Varying an antibody Fv against a Rhizobiaceae mobile element protein

The target is a mobile element protein from Rhizobiaceae, its residues written without a prefix: MEAVTLVLTVCLLSAPERCQEEILRLEDTGSVTQCMFRSVMYIAAWSEQHPALRVKKWHCKLPDIGRTI

The starting Fv, numbered sequentially along its heavy (H:) and light (L:) chains, is: VH: QVQLQESGPGLVKPSETLSLTCTVSGFSVSTSSVHWVRQAPGKGLEWLGVIYKGILKIYNTPFTSRLTISVDTSKNQFSLKLSSVTAADTAVYYCARTERGPFDHWGQGTLVTVSS VL: EIVLTQSPDFQSVTPKEKVTITCRASQSVFGQLHWYQQKPDQSPKLLIKHASTLESGIPSRFSGSGSGTDFTLTINSLEAEDAATYYCQQNFSTPFTFGQGTKLEIK

Predicted starting complex, target first:
């Protein structure tokens, strides 16, 4: 099963220079266009579960073909 | 009050599909997130996947080809299907809620045994 | 995948003593680490959220500390009812993971 990936750069609210990448594999999202359209809702849902963190930026990414399955 | 309750068959044959239901009350899946977590007898806890607020599904990597998590909002139910089971899938299965990060409410758990 | 390693795996403890359990993450989880207690044949129960915040209804003898990669659960003055298995868990990065567990027994 191939999944589109939503990549978030997340930073501490208390220390905004401390950031890390979070990679979300989206099981119900079949295209980059669908991911981009829904991204605000996904980010809102994720952020609610991580109140000490802020999403600074994000992008949608196709799965890595050739290593997936 | 927030409550979760797992239900389903306690015995599943190898190669068949394990199917469980989590019935929830005291909250809506649209305002909270529900997860499946399992525990093999005598072993630790293993996260299987989540549906955040009824819209964002994420599965643990080893299960991506076998696992389906779904929600039925009219019945207030959260479901798990795990295909092609083996003895390694024998475990107590829990559904659990998150609202702001941690698993703050858990069901009682249901034992599923995979055996011929 | 973020691996959480607890120490010790098992400890036999005298009542009223202080118990310390550690959890080390393979990479930073910031403060997104939580502690659970599980008694035999029961569901896990949330004790400490976000590294150091005590969950409502949990006795004050439980406390948590740490950030980043190194975390500690402390039970000050152990009670007999605290005999259980304890798990740390991170929800910073999917897949969410648990430590292997620490079993406490009463001597």
């Amino acid at each position: 099963m191939e999944a589109v990936t939503l990549v978030l750069t997340v930073c501490l609210l208390s220390a905004p220079e401390r950031c890390q990448e979070e990679i979300l594999r989206l099981e119900d999202t079949g295209s980059v266009t669908q991911c981009m359209f829904r991204s605000v809702m996904y980010i809102a849902a994720w952020s609610e579960q991580h109140p000490a963190l802020r999403v600074k930026k994000w992008h949608c990414k196709l799965p890595d073909i050739g290593r997936t399955i | 009050q927030v409550q979760l309750q797992e239900s389903g068959p306690g015995l599943v044959k190898p190669s068949e599909t394990l199917s469980l239901t989590c019935t929830v009350s005291g909250f809506s899946v649209s305002t909270s997130s529900v997860h499946w977590v399992r525990q093999a007898p005598g072993k630790g806890l293993e996260w299987l996947g989540v549906i955040y607020k009824g819209i964002l599904k994420i599965y643990n990597t080893p299960f991506t080809s076998r696992l389906t998590i779904s929600v039925d909002t009219s019945k207030n139910q959260f479901s798990l299907k795990l295909s092609s089971v083996t003895a390694a899938d024998t475990a107590v299965y829990y559904c659990a809620r998150t609202e702001r990060g941690p698993f703050d409410h858990w069901g009682q758990g249901t034992l599923v045994t995979v055996s011929s | 995948e973020i691996v959480l390693t607890q120490s010790p795996d098992f400890q036999s403890v005298t009542p009223k003593e202080k118990v310390t359990i550690t959890c080390r993450a393979s990479q930073s989880v910031f403060g997104q680490l939580h502690w659970y207690q599980q008694k035999p044949d029961q569901s896990p129960k949330l004790l400490i959220k976000h590294a150091s915040t005590l969950e409502s209804g949990i006795p004050s003898r439980f406390s948590g500390s740490g950030s980043g990669t190194d975390f500690t659960l402390t039970i000050n003055s152990l009670e007999a009812e605290d005999a259980a298995t304890y798990y740390c868990q991170q929800n910073f990065s999917t897949p969410f993971t648990f430590g292997q567990g620490t079993k406490l027994e009463i001597k």

All structures here are computed, so every effect on binding is a prediction, not a measurement.

1. Were the binder to carry L:F30Y/L:T94S, how would it fare? Likely on par with the starting design, which remains the parent sequence, the best so far. L:Y30 keeps the contact with L12 but leaves Q20, and L:S94 loses threonine's hydrogen bonds to E22 and I23. These contacts seem dispensable here, or new packing by H:Y52 on W46 and H50 compensates.

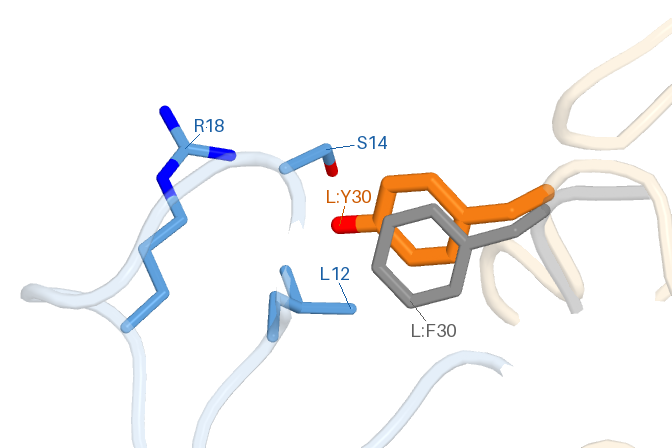
L:F30Y near L12, S14 and R18, with the old binder overlaid on the new pose, the old side chain gray, the new orange and the target blue. Each close-up shows one of several predicted models, with close polar atoms joined by dashes; the text counts only contacts that most of the models share.

2. Should we worry about what H:L56G/H:K57D does to binding? Yes, it is predicted to worsen greatly. Glycine removes the side chain that rests on Y42, and aspartate puts a negative charge where lysine pairs with D28. No reliable pose emerges, so lost packing and repulsion are only plausible causes.

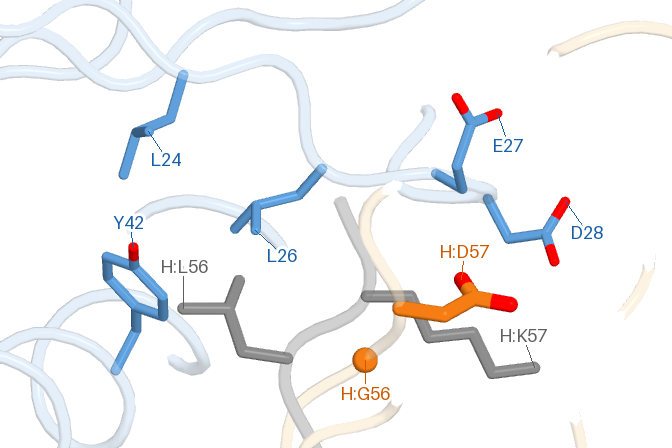
H:L56G/H:K57D with L24, E27, D28 and Y42.

3. If the binder carried H:L56M/H:I58W/L:S28Y, would it bind more strongly? No, predicted binding weakens sharply. In the parent sequence, H:L56 lies against Y42, H:I58 meets L24 and L:S28 grazes Q20. The replacements may crowd these sites, but their placement is too uncertain to tell.

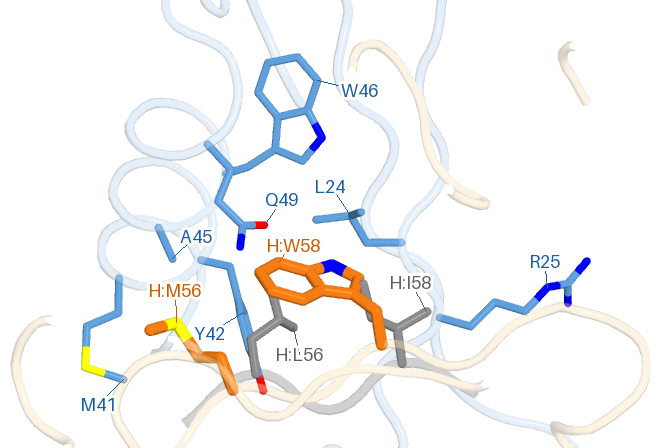
H:L56M/H:I58W with L24, Y42 and W46.

4. What happens to affinity with H:E99Q/L:S93Y/L:T94N? It is expected to hold steady, and the parent sequence stays. H:Q99 keeps a bond to Q49 that needs only its backbone. L:Y93 retains serine's bond to E22 and adds Q20, W46 and L53, while L:N94 trades bonds with E22 and I23 for one with H50. Gains and losses may cancel.

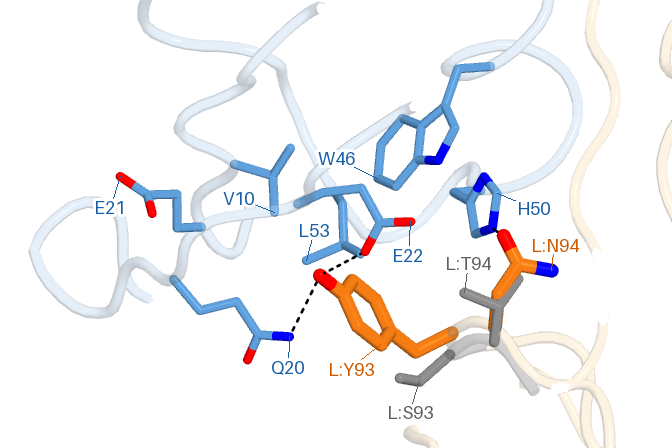
L:S93Y/L:T94N near Q20, E22, W46 and H50, with the old binder overlaid on the new pose.

5. Could H:T98K/L:Q32P/L:H50M give a tighter hold? No, the modelled hold is looser. H:K98 still bonds to Q49, but L:P32 loses glutamine's contact with target H50, and L:M50 no longer brushes P51. The salt bridge from H:K57 to D28 also disappears, so several losses may contribute.

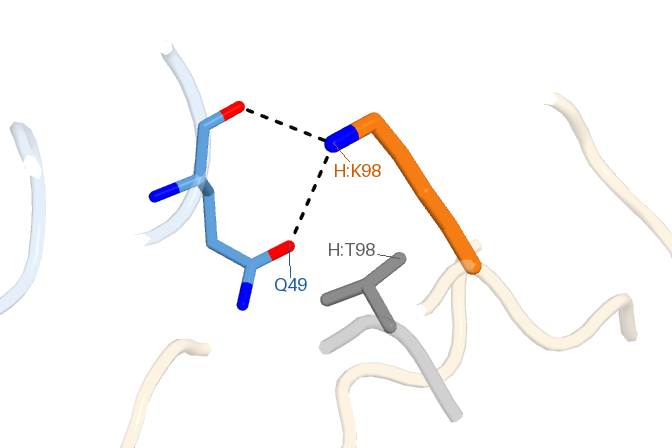
H:T98K beside Q49.

6. How would a binder carrying L:F92R/L:P95L compare with the parent sequence? It is predicted to be far better, and both replacements carry forward. L:R92 keeps phenylalanine's contacts with Q20 and L53, gives up V10, and adds a hydrogen bond to Q20 and a salt bridge to E22. Neither residue at L:95 touches the target steadily, but removing proline may let the loop settle differently. Elsewhere, H:Y52 gains W46 and H:L56 gains L24.

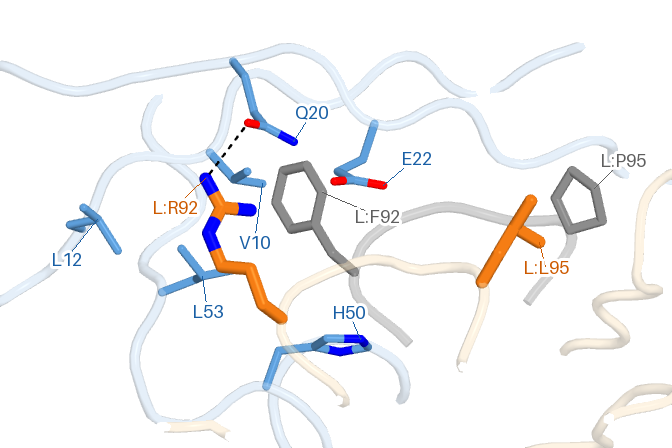
L:F92R/L:P95L with Q20, E22 and L53.

7. Is H:T98Y/H:R100Y cause for concern? Yes, computed binding is far worse. H:Y98 still reaches Q49, now bonding to its backbone, while H:Y100 loses the backbone bond to Q49 and only skims P51. H:Y52 leaves W46 and H:L56 leaves L24, suggesting that the new rings displace the heavy chain.

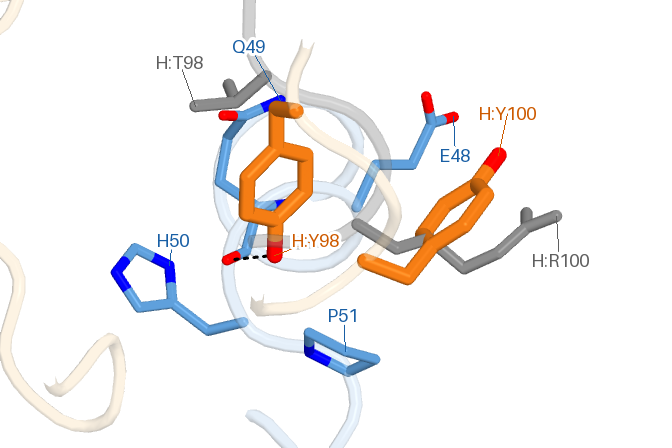
H:T98Y/H:R100Y with E48, Q49, H50 and P51.

8. Would binding strengthen with H:R100Y/L:Q27R? No, it is predicted to weaken. H:Y100 keeps the backbone bond to Q49 but leans on E48 instead of P51, and L:R27 turns a glancing contact with Q20 into a hydrogen bond. Losing a positive charge near E48 may matter, though the contacts offer no clear explanation.

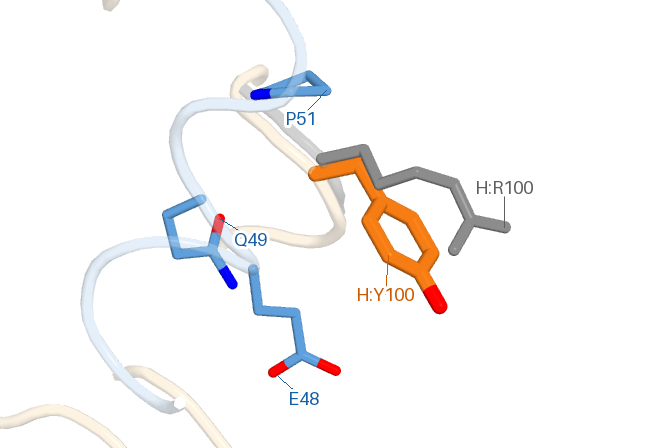
H:R100Y with E48, Q49 and P51.

9. How does affinity respond to H:L56F/H:Y59V? Predicted affinity falls. H:F56 keeps L24 and Y42 but exchanges W46 for L26, and the short H:V59 scarcely reaches E27, where tyrosine rests in the parent sequence. A poorer fit at either site could be responsible.

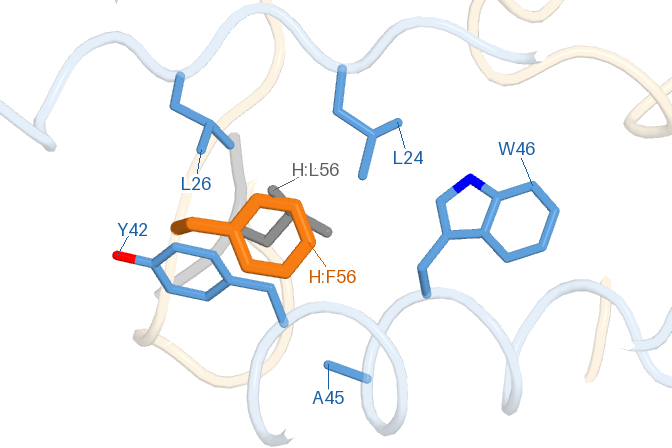
H:L56F with L24, L26, Y42 and W46.

10. Could H:Y59F/H:P102V/L:F30Y tighten the hold? Yes, a tighter hold is predicted, and all three enter the parent sequence. H:F59 still lies against E27, L:Y30 keeps L12 while leaving R18, and H:102 has no steady target contact before or after. The contacts do not explain the gain, though replacing proline could alter the heavy chain's third binding loop.

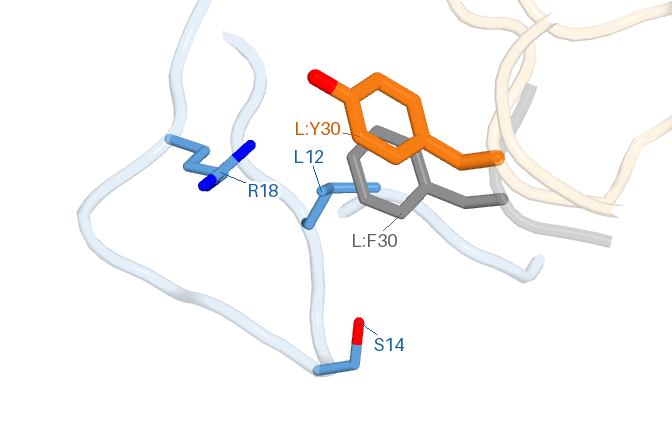
L:F30Y with L12, S14 and R18.

11. Were the binder to carry H:I55W/H:L56W, how would it fare? Far worse, by prediction. H:W55 adds Y42 to its contact with M41, and H:W56 adds L26 and A45 to leucine's partners. However, H:Y52 comes off W46 and H:K57 loses its packing against E27 and D28. The large rings seem to gain surface at their neighbours' expense.

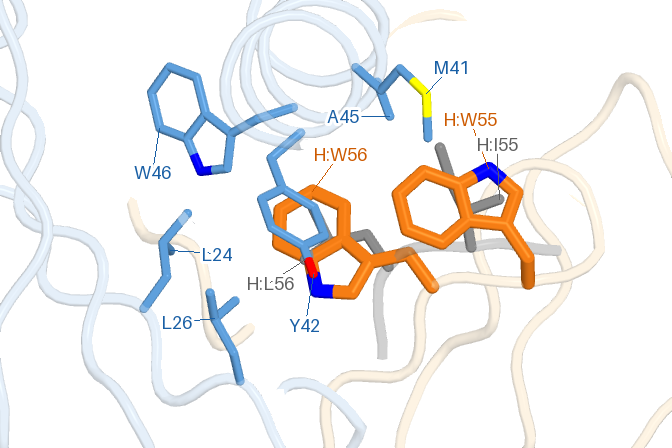
H:I55W/H:L56W with L24, M41, Y42 and W46.

12. Should H:F59Y/L:R92F worry us? No, it is expected to enhance binding, and both reversions carry forward. The restored H:Y59 adds a hydrogen bond to E27, while L:F92 trades polar links to Q20 and E22 for a nonpolar patch of L12, A52 and L53. H:Y52 also gains a bond to H50. Arginine is thus not essential at L:92, which hints that L:P95L contributes in round 6.

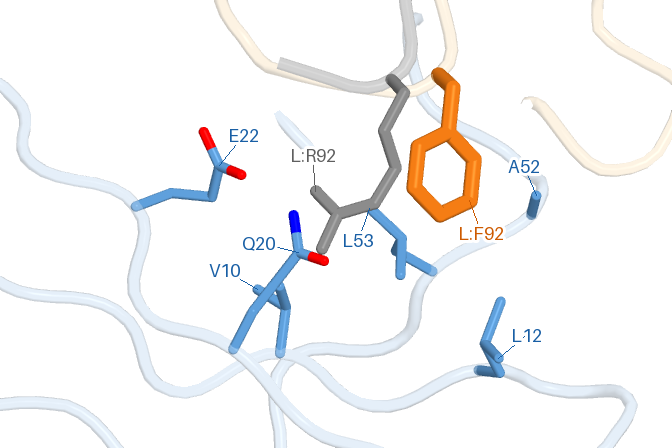
L:R92F with L12, Q20, E22, A52 and L53.

13. If the binder carried H:I58Y/H:T98L, would binding get stronger? No, it is predicted to weaken greatly. H:Y58 keeps L24 and reaches W46 and Q49, but H:L98, lacking threonine's hydroxyl, touches Q49 without bonding to it. H:Y52 shifts from W46 and H50 to E48, resembling round 7 and suggesting a disturbed fit against the helix.

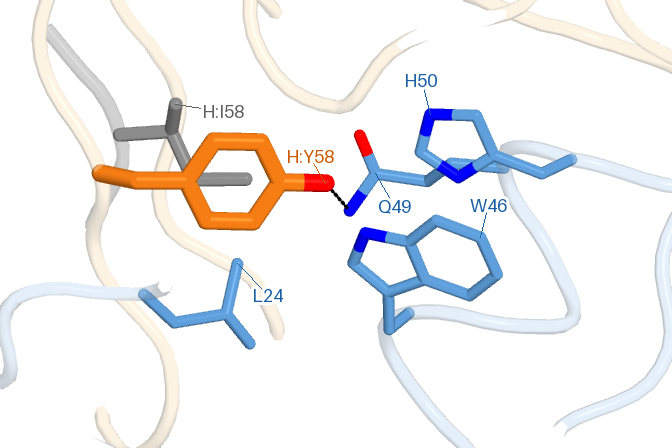
H:I58Y with L24, W46, Q49 and H50.

14. What happens to affinity when H:Y52F/H:T98A is introduced? Computed affinity falls. H:F52 preserves the ring's packing on A45, W46, Q49 and H50 but loses the hydrogen bond to H50, and H:A98 bonds to Q49 only through its backbone. Each replacement removes a hydroxyl, and either loss could matter.

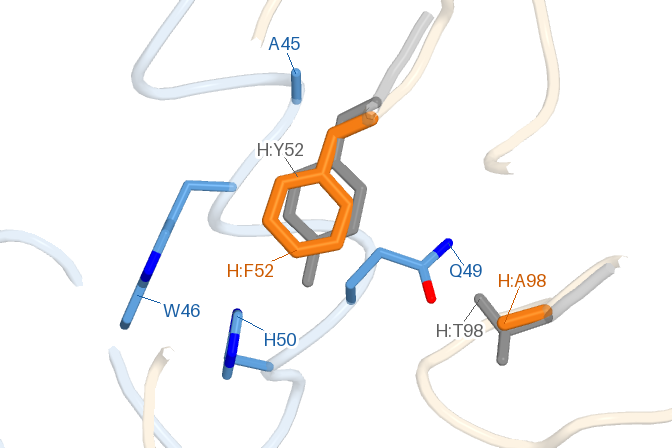
H:Y52F/H:T98A with A45, W46, Q49 and H50.

15. Could H:L56I/H:Y59F/H:G101R give a firmer grip? No, the predicted grip is much looser, with no dependable pose. Isoleucine branches differently from the leucine nestled against L24, Y42 and W46, and phenylalanine lacks tyrosine's hydroxyl for bonding to E27. Arginine may also find no room where the backbone of H:G101 meets Q49.

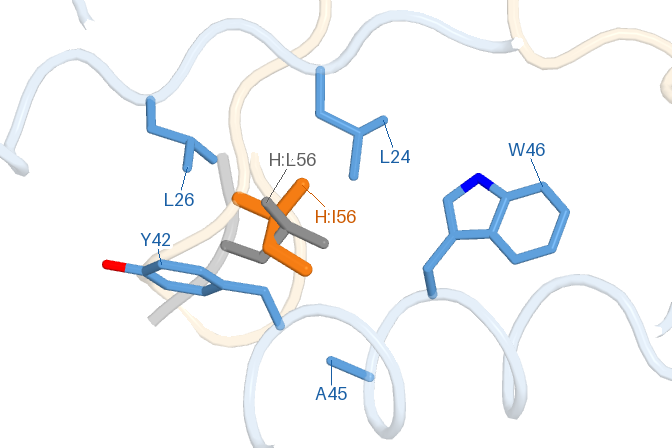
H:L56I with L24, Y42 and W46.

16. How would H:I55F/L:N91T/L:T94Y fare against the parent sequence? It is predicted to be far worse. H:F55 adds A45 to M41 and Y42, but L:T91 loses asparagine's bond to the Q49 backbone. L:Y94 spreads over E22, I23 and L24, bonding to I23 in place of E22 and W46. H:Y52 also loses H50, so added bulk may be disrupting the polar network.

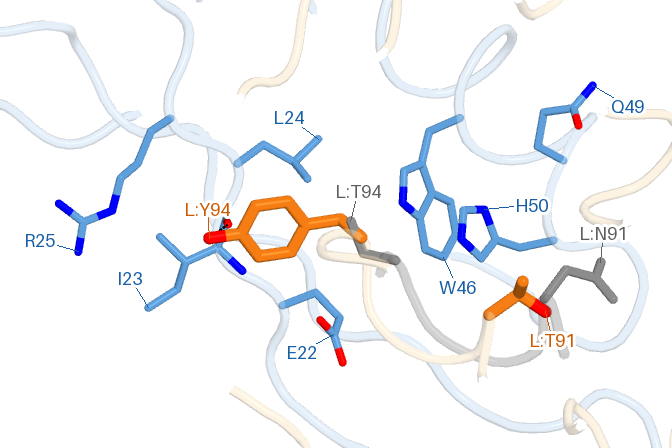
L:N91T/L:T94Y with E22, I23, W46, Q49 and H50.

17. Is there reason to worry about H:S32A/H:V34L/H:G54S? No, predicted binding is about the same, and the parent sequence stays. None of these positions touches the target steadily before or after, which probably explains the tolerance.

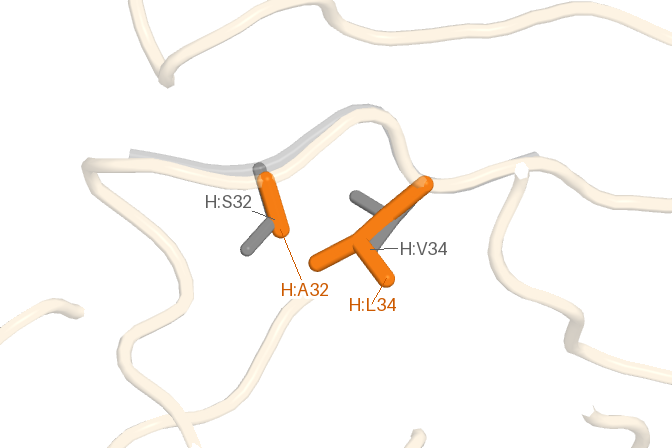
H:S32A/H:V34L, with no target residue close enough to draw.

The best design comes from round 12. It differs from the start by H:P102V/L:F30Y/L:P95L and is predicted to bind far better, with a confidently modelled interface: VH: QVQLQESGPGLVKPSETLSLTCTVSGFSVSTSSVHWVRQAPGKGLEWLGVIYKGILKIYNTPFTSRLTISVDTSKNQFSLKLSSVTAADTAVYYCARTERGVFDHWGQGTLVTVSS VL: EIVLTQSPDFQSVTPKEKVTITCRASQSVYGQLHWYQQKPDQSPKLLIKHASTLESGIPSRFSGSGSGTDFTLTINSLEAEDAATYYCQQNFSTLFTFGQGTKLEIK

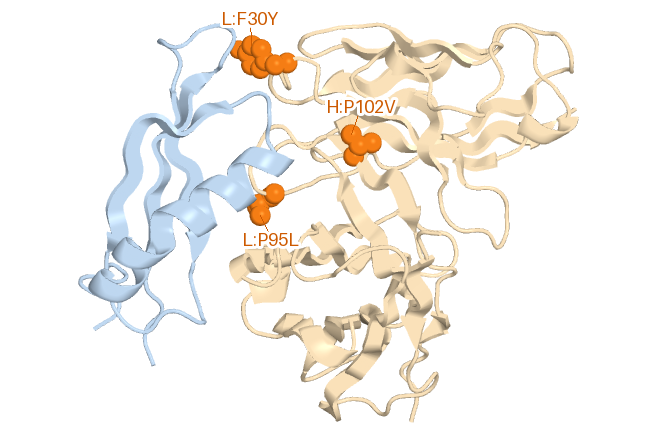
The final complex, with the target pale blue, the binder pale orange and side chains that differ from the start as orange spheres.

The predictions favor close hydrogen bonding around target Q49 and H50, supplied by tyrosine at H:52, a small threonine at H:98, glycine at H:101 and asparagine at L:91. They favor medium aliphatic side chains at H:55, H:56 and H:58 against L24, M41, Y42 and W46, with lysine at H:57 and tyrosine at H:59 facing the acidic E27 and D28 loop. On the light chain, aromatic rings at L:30 and L:92 cover the patch around L12, and L:T94 bonds to E22 and W46.

The favored designs also lack the prolines at L:95 and H:102, although no round isolates a single replacement. The predictions argue against large rings at H:55, H:56 and H:58, extra bulk at H:98 or H:101, and a negative charge at H:57. Added contacts are best avoided when they come at the cost of H:Y52's place against W46 and H50.